The binder covers a mostly β-stranded face of a DUF4268 domain-containing protein from Acinetobacter, where aromatic and aliphatic side chains lie among acidic ones. The binder is a nanobody, and both chains are numbered sequentially, without an antibody numbering scheme. All structures and effects on binding described here come from computation, not experiment.

Target: MDMLSQFTQWVNKQSAIAKQQGFMIEINIHESYFTQIFLDNDEFIAEITFWKNYNLFHVEILSTCSEEHLYINSGEYDPNIKFSDFFSDFLERLQLKNEYDFN

Starting nanobody: QVQLVESGGGLVQPGGSLRLSCVASGFTSRIRQVNWFRQAPGKEREFVAGVYFKLDIPYYADSVKGRFTVSRDDAKNTVYLQMNSLKPEDTGVYYCKREGGPYSSELWGQGTQVTVSS

A model of the two together, with the target as the first chain:
């Protein structure tokens, strides 16, 4: 299973958690190119996009009210790190639990 | 309120070229990407091509890869679709759509007709 397909599986799990915490979710899948998740609520407008080519990613969080950039990061995904760990800073900034957070 | 206007459609012979424009006007909104779709009579809308703004990465449906090119002019708030080597199966109404996430309303243009016929 390629990394893009693994990312899509992770996104489906993470989206369920985010919905329980009140996020509106939109997932866009272009099988040969990318998987993208939007996560929006009253405070945040957020995105992760993951590209098949070079396992590139982009994460972004804006304030819903001001549209000010609160967090931006892009680069190549490190396949030796689990997605929940790799994107943990993004999730923490959204105050989201991940699949390993049982507090 | 954001408005999208497509233009540049027309009647062209097989093997010909057209360049479509998608001009955005109205309110500033969060822009993630712009996608082109097309719809032939009696068929569902199908994805054609798009561009991801933050990384400036174009992406294409397999049926148009190598023939169509997406580009943009940010100063004019315009995305272009250059269509080369046109075939009769490319006939349809072409729409642009701006993606902005679930808080942004789905936004489509009114469409521009492309007809490829002898």
């Amino acid at each position: 299973m390629d990394m893009l397909s693994q990312f899509t599986q992770w996104v489906n799990k993470q989206s369920a958690i985010a919905k329980q915490q009140g996020f509106m979710i939109e997932i866009n899948i272009h099988e040969s190119y990318f998987t993208q998740i939007f996560l929006d609520n009253d405070e945040f407008i957020a995105e992760i996009t993951f590209w098949k080519n070079y396992n590139l990613f982009h994460v972004e969080i804006l304030s819903t009210c001001s549209e000010e950039h609160l967090y931006i990061n892009s680069g190549e995904y490190d396949p030796n790190i689990k997605f929940s760990d790799f994107f943990s800073d993004f999730l923490e900034r959204l105050q989201l639990k991940n699949e390993y957070d049982f507090n | 309120q954001v408005q999208l206007v497509e233009s540049g459609g027309g009647l062209v012979q097989p093997g010909g070229s057209l360049r479509l424009s998608c001009v955005a006007s109205g309110f500033t909104s969060r822009i993630r990407q712009v996608n082109w779709f097309r719809q032939a009579p009696g068929k569902e809308r199908e994805f054609v091509a798009g561009v991801y703004f933050k990384l400036d990465i174009p992406y294409y449906a397999d049926s148009v890869k190598g023939r169509f090119t997406v580009s943009r002019d940010d100063a004019k708030n315009t995305v272009y679709l250059q269509m080369n080597s046109l075939k009769p199966e490319d006939t349809g109404v072409y729409y642009c759509k701006r993606e902005g996430g679930p808080y942004s309303s789905e936004l489509w243009g009114q469409g521009t007709q492309v007809t490829v016929s002898s």

Each mutant is compared with the template, the best design up to that point. Changed residues always belong to the binder.

The first mutant, Asn35Gln + Gly100Leu + Tyr103Asp, is computed to be strongly unfavorable and has no reliable pose. In the template, Asn35 and Gly100 only graze the target, while Tyr103 in CDR3 packs against target Met24, Asp40 and Asn41 and hydrogen-bonds to Asp40 and Asp42. A carboxylate may be repelled there, though the three changes cannot be separated.

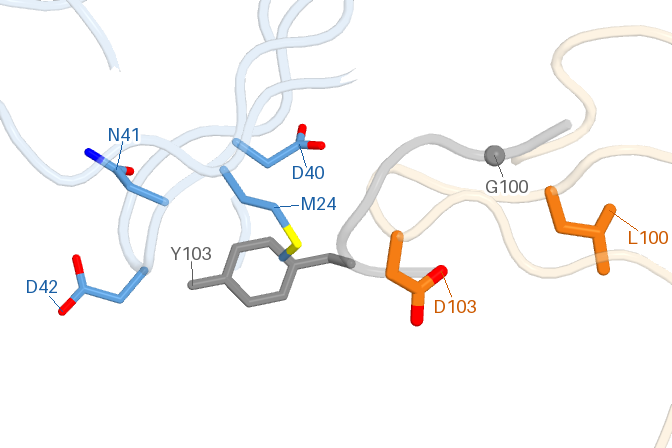
Tyr103Asp and Gly100Leu near target Met24, Asp40 and Asp42, with old side chains gray, new ones orange and target residues blue. Each close-up shows one of several predicted models, with close polar atoms joined by dashes; the discussion ignores those that don't recur across predictions.

For Tyr52Leu + Tyr59Trp + Tyr103Ser, the prediction is also highly unfavorable, with no dependable pose. The two CDR2 tyrosines normally pack on target Trp51; Tyr52 also hydrogen-bonds to Glu47 and Thr49, and Tyr59 lies against Tyr33 and Phe34. Leucine cannot make those side-chain bonds, and tryptophan may be too bulky.

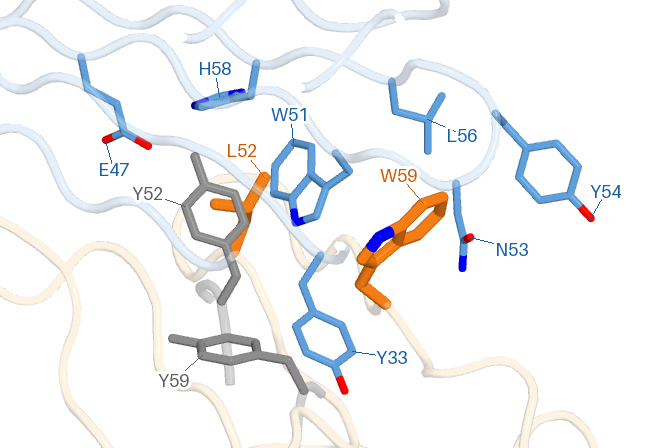
Tyr52Leu and Tyr59Trp near target Tyr33, Glu47 and Trp51.

Lys54Arg, in CDR2, is computed to be favorable. Arginine keeps the lysine's salt bridge to target Glu60 and its contact with His58, and now packs on Glu60 too, probably helped by its broad guanidinium group. This mutant becomes the template.

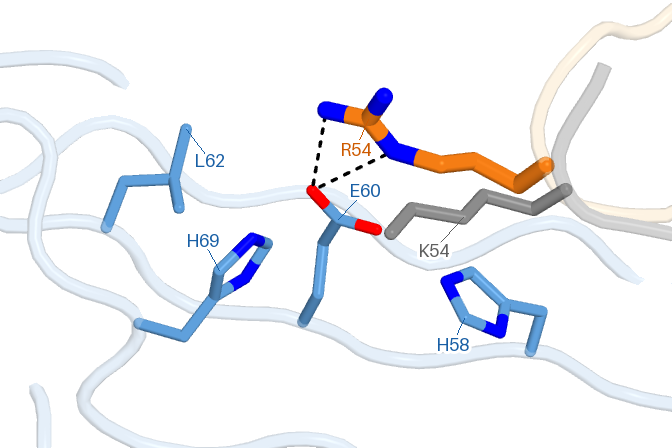
Lys54Arg near target His58 and Glu60.

Arg32Tyr + Ile57Val + Tyr59Gly comes out as strongly unfavorable. In CDR1, Arg32 had packed on target Phe38 and paired with Glu47, whereas tyrosine only brushes Glu60 and His69. Val57 still touches Trp51, but Gly59 gives up all the aromatic packing. The pose shifts, and backbone hydrogen bonds to target Tyr33 apparently fail to compensate.

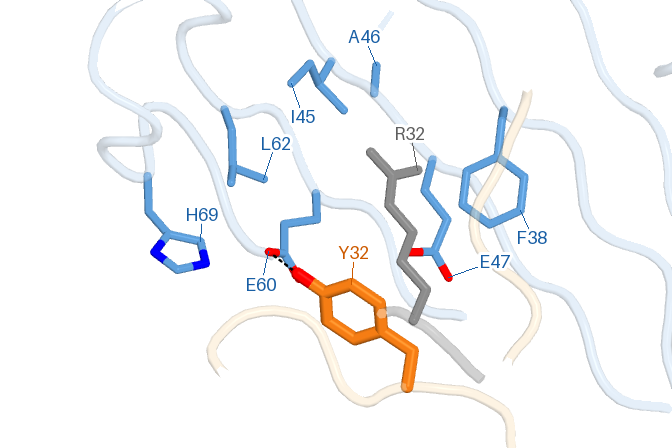
Arg32Tyr near target Phe38, Glu47, Glu60 and His69.

The computed effect of Gln33Gly + Tyr52His + Tyr103Arg is unfavorable. Gly33 loses the hydrogen bond to target Gln36, and His52 keeps the bond to Glu47 but not to Thr49. These losses may outweigh the salt bridge that Arg103 makes with target Asp42.

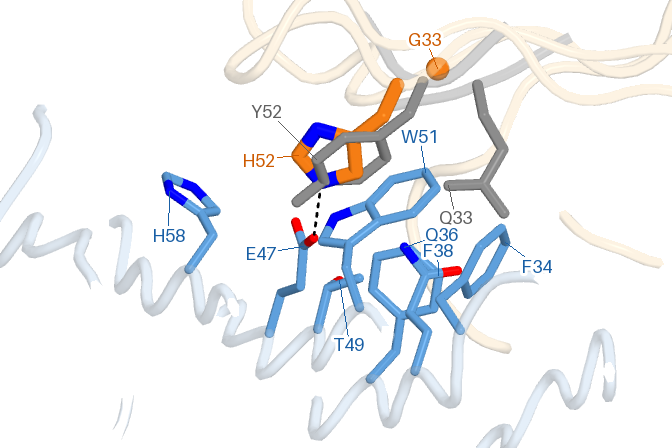
Tyr52His and Gln33Gly near target Gln36, Glu47 and Thr49.

Arg32Thr is predicted to be favorable and is carried forward. Threonine still packs on target Phe38 but gives up the salt bridge to Glu47. The contacts alone do not explain the gain; perhaps a compact side chain is easier to accommodate than a long, flexible one.

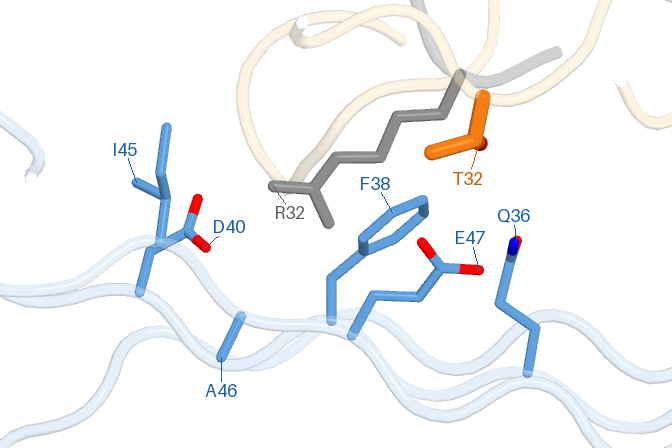
Arg32Thr near target Phe38 and Glu47.

With Arg30Ser, the computed effect is severely unfavorable, and no pose is trustworthy. Arg30 in CDR1 pairs with target Asp40 and packs on Ile45, contacts that this template seems to depend on and that serine is probably too short to make.

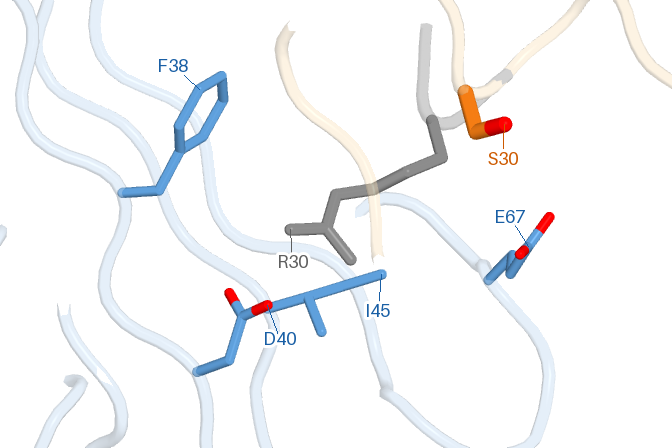
Arg30Ser, laid onto the earlier pose, near target Asp40 and Ile45.

Arg54Lys + Tyr59Leu + Pro102Phe is likewise computed to be very unfavorable, leaving the pose uncertain. It reverses the helpful change at 54, removes the ring that lies on target Tyr33, Phe34 and Trp51, and replaces a CDR3 proline packed against Met24, Phe38 and Asp40. Any of these could contribute.

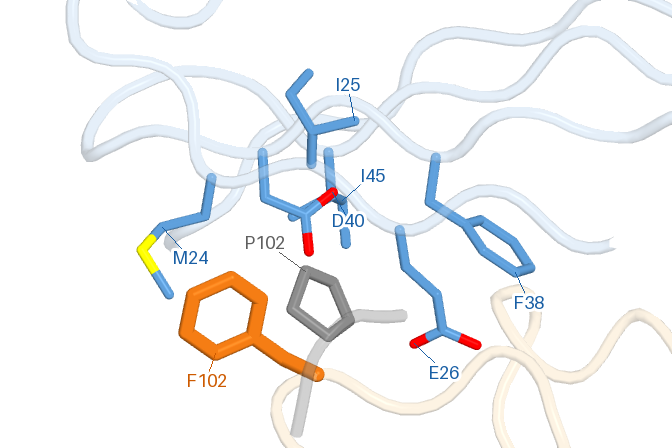
Pro102Phe, laid onto the earlier pose, near target Met24, Phe38 and Asp40.

A large unfavorable effect is predicted for Tyr52Phe + Ile57Leu + Tyr59Asp, again without a credible pose. All three original residues pack on target Trp51. Phenylalanine lacks the hydroxyl for bonding to Glu47 and Thr49, and aspartate brings charge to an aromatic patch.

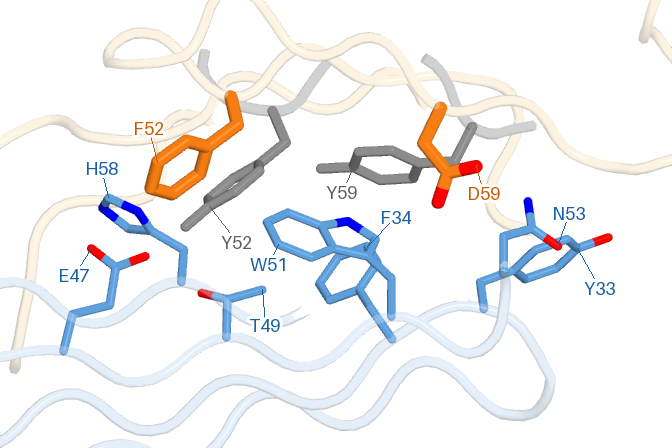
Tyr52Phe and Tyr59Asp near target Tyr33, Thr49 and Trp51.

Arg30Phe + Tyr59Asn + Gly100Phe is computed to be strongly unfavorable and cannot be placed with confidence. It removes both the partner of target Asp40 and the ring at 59, while adding bulk where glycine only skims Phe38. Every replacement of Tyr59 so far has fared badly, though always alongside other changes.

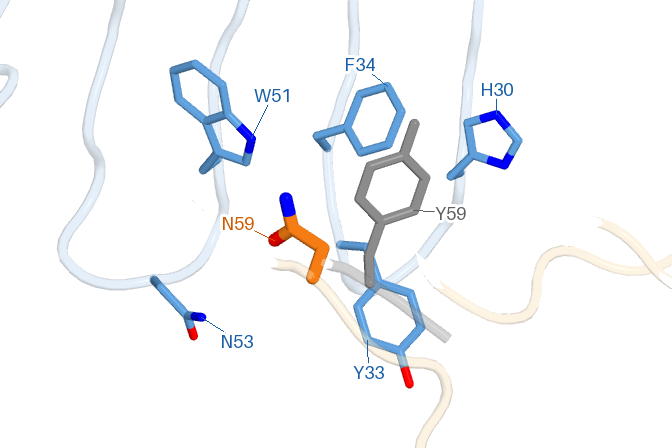
Tyr59Asn near target Tyr33, Phe34 and Trp51.

Arg30Ser + Pro102Arg + Tyr103Ile is favorable in the computation and becomes the template. Ser30 hydrogen-bonds to target Glu67, while Arg102 takes over the contacts with Asp40 and Ile45 and adds a salt bridge to Asp42. Tyr103 had come to pack only on target Met24; Ile103 spreads across Met24, Ile25, Glu26, Phe38, Leu39 and Asp40, with a backbone hydrogen bond to Asp40. The new CDR3 contacts plausibly make Arg30 dispensable, so a change that is costly alone can be accepted in company.

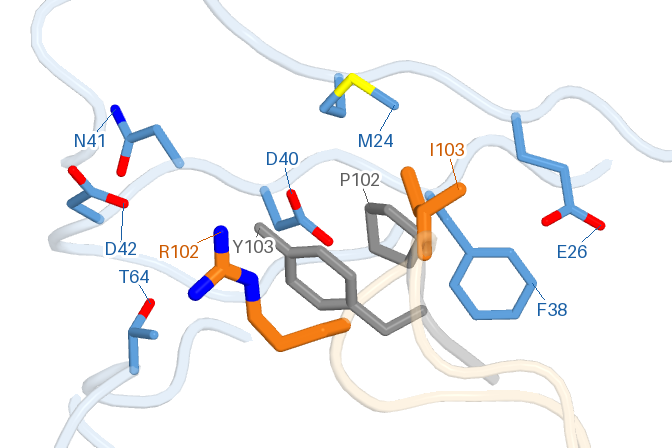
Pro102Arg and Tyr103Ile near target Met24, Phe38, Asp40 and Asp42, with the old binder laid onto the new pose.

Ser29His is computed to be about neutral and is not kept. This CDR1 position trades a hydrogen bond to the backbone of target Glu67 for glancing contacts with Leu62, Glu67 and His69, suggesting that the bond matters little.

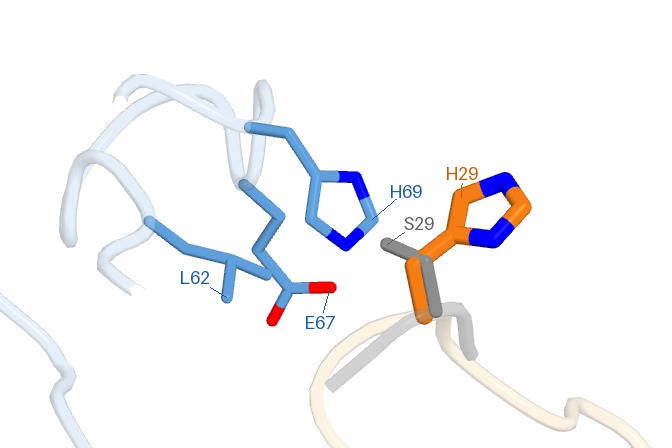
Ser29His near target Leu62, Glu67 and His69.

The prediction for Gly100Ser + Gly101Met + Ile103Leu is favorable, and all three changes enter the template. Gly101 had hardly reached the target, but Met101 packs on Phe38, Ile45, Ala46, Glu47, Glu60 and Leu62. Ser100 remains marginal, and Leu103 keeps most of the isoleucine's contacts. The flexible, nonpolar methionine is the likeliest source of the gain, although it is not tested alone. The gain comes even though Arg102 loses its salt bridges to target Asp40 and Asp42.

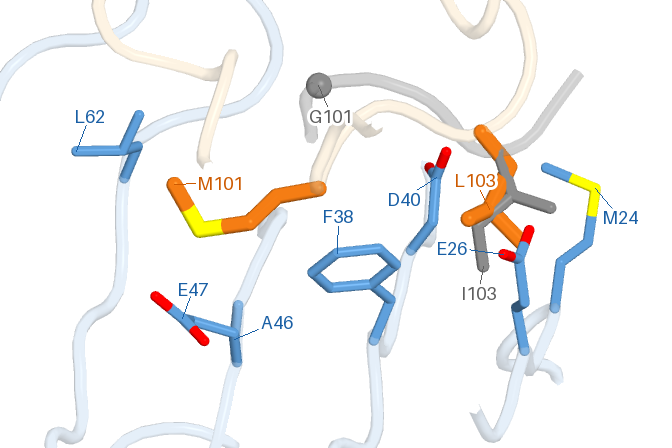
Ile103Leu and Gly101Met near target Met24, Phe38, Glu47 and Leu62.

Thr28Arg + Arg54His + Leu55Ile has a strongly unfavorable computed effect. Arg28 gains packing on target Glu67, and position 55 stays peripheral. His54 still touches target His58 but loses the salt bridge to Glu60, a plausible cause given that histidine is shorter and mostly uncharged.

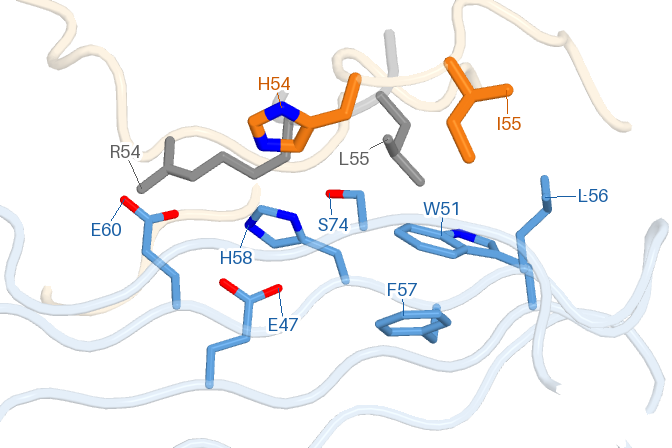
Arg54His and Leu55Ile near target Leu56, His58 and Glu60.

Thr32Val makes essentially no predicted difference, so threonine stays. The similarly shaped valine packs on target Phe38 and also on Glu47, which suggests that the hydroxyl is dispensable.

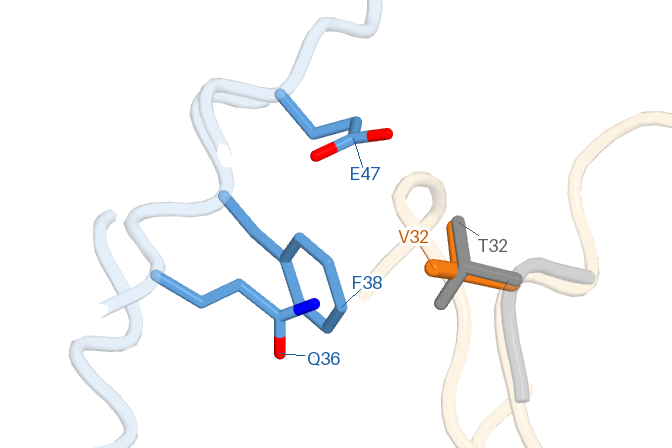
Thr32Val near target Phe38 and Glu47.

Thr32Asn is computed to be unfavorable. Asparagine keeps the contact with target Phe38 and even adds a hydrogen bond to Glu47. Together with the arginine and valine results, this suggests that a small β-branched shape matters more here than a polar link to Glu47.

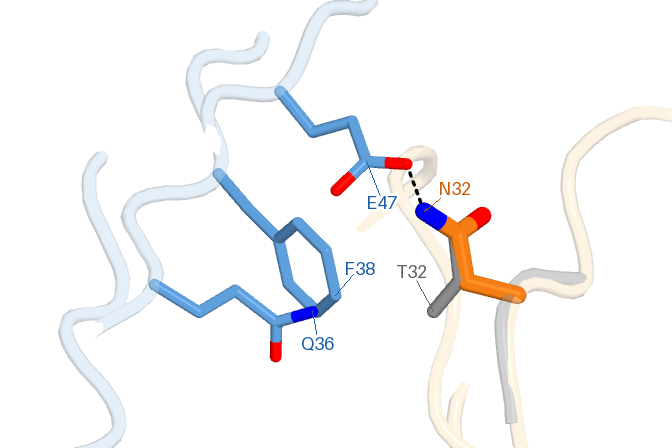
Thr32Asn near target Gln36, Phe38 and Glu47.

The best design carries Arg30Ser + Arg32Thr + Lys54Arg + Gly100Ser + Gly101Met + Pro102Arg + Tyr103Leu. It is computed to be far more favorable than the start, with a confidently modelled interface.

Final nanobody: QVQLVESGGGLVQPGGSLRLSCVASGFTSSITQVNWFRQAPGKEREFVAGVYFRLDIPYYADSVKGRFTVSRDDAKNTVYLQMNSLKPEDTGVYYCKRESMRLSSELWGQGTQVTVSS

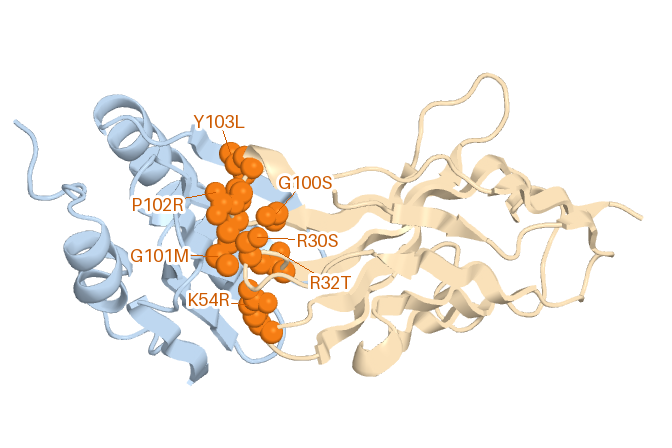
The final complex, with the target pale blue, the binder pale orange and the side chains that differ from the start as orange spheres.

The predictions favor a binder that covers both of this target's nonpolar patches. Around target Tyr33, Phe34 and Trp51, they favor keeping Tyr52, Ile57 and Tyr59, with Tyr52 bonding to Glu47 and Thr49 and binder Gln33 to Gln36 nearby. Around target Met24, Phe38 and Ile45, they favor methionine at 101, leucine or isoleucine at 103, and threonine or valine at 32. Arginine suits position 54, opposite target Glu60, and accompanies the improved CDR3 at 102, where it finally pairs with target Glu67 beside binder Ser30.

The designs predicted to bind worse lose the CDR2 tyrosines, the charge at 54, or Arg30 without compensating CDR3 contacts, or they put aspartate at 103 or asparagine at 32. Much of that evidence comes from combined changes, but the single changes at 32 show that an extra salt bridge or hydrogen bond does not by itself improve predicted binding.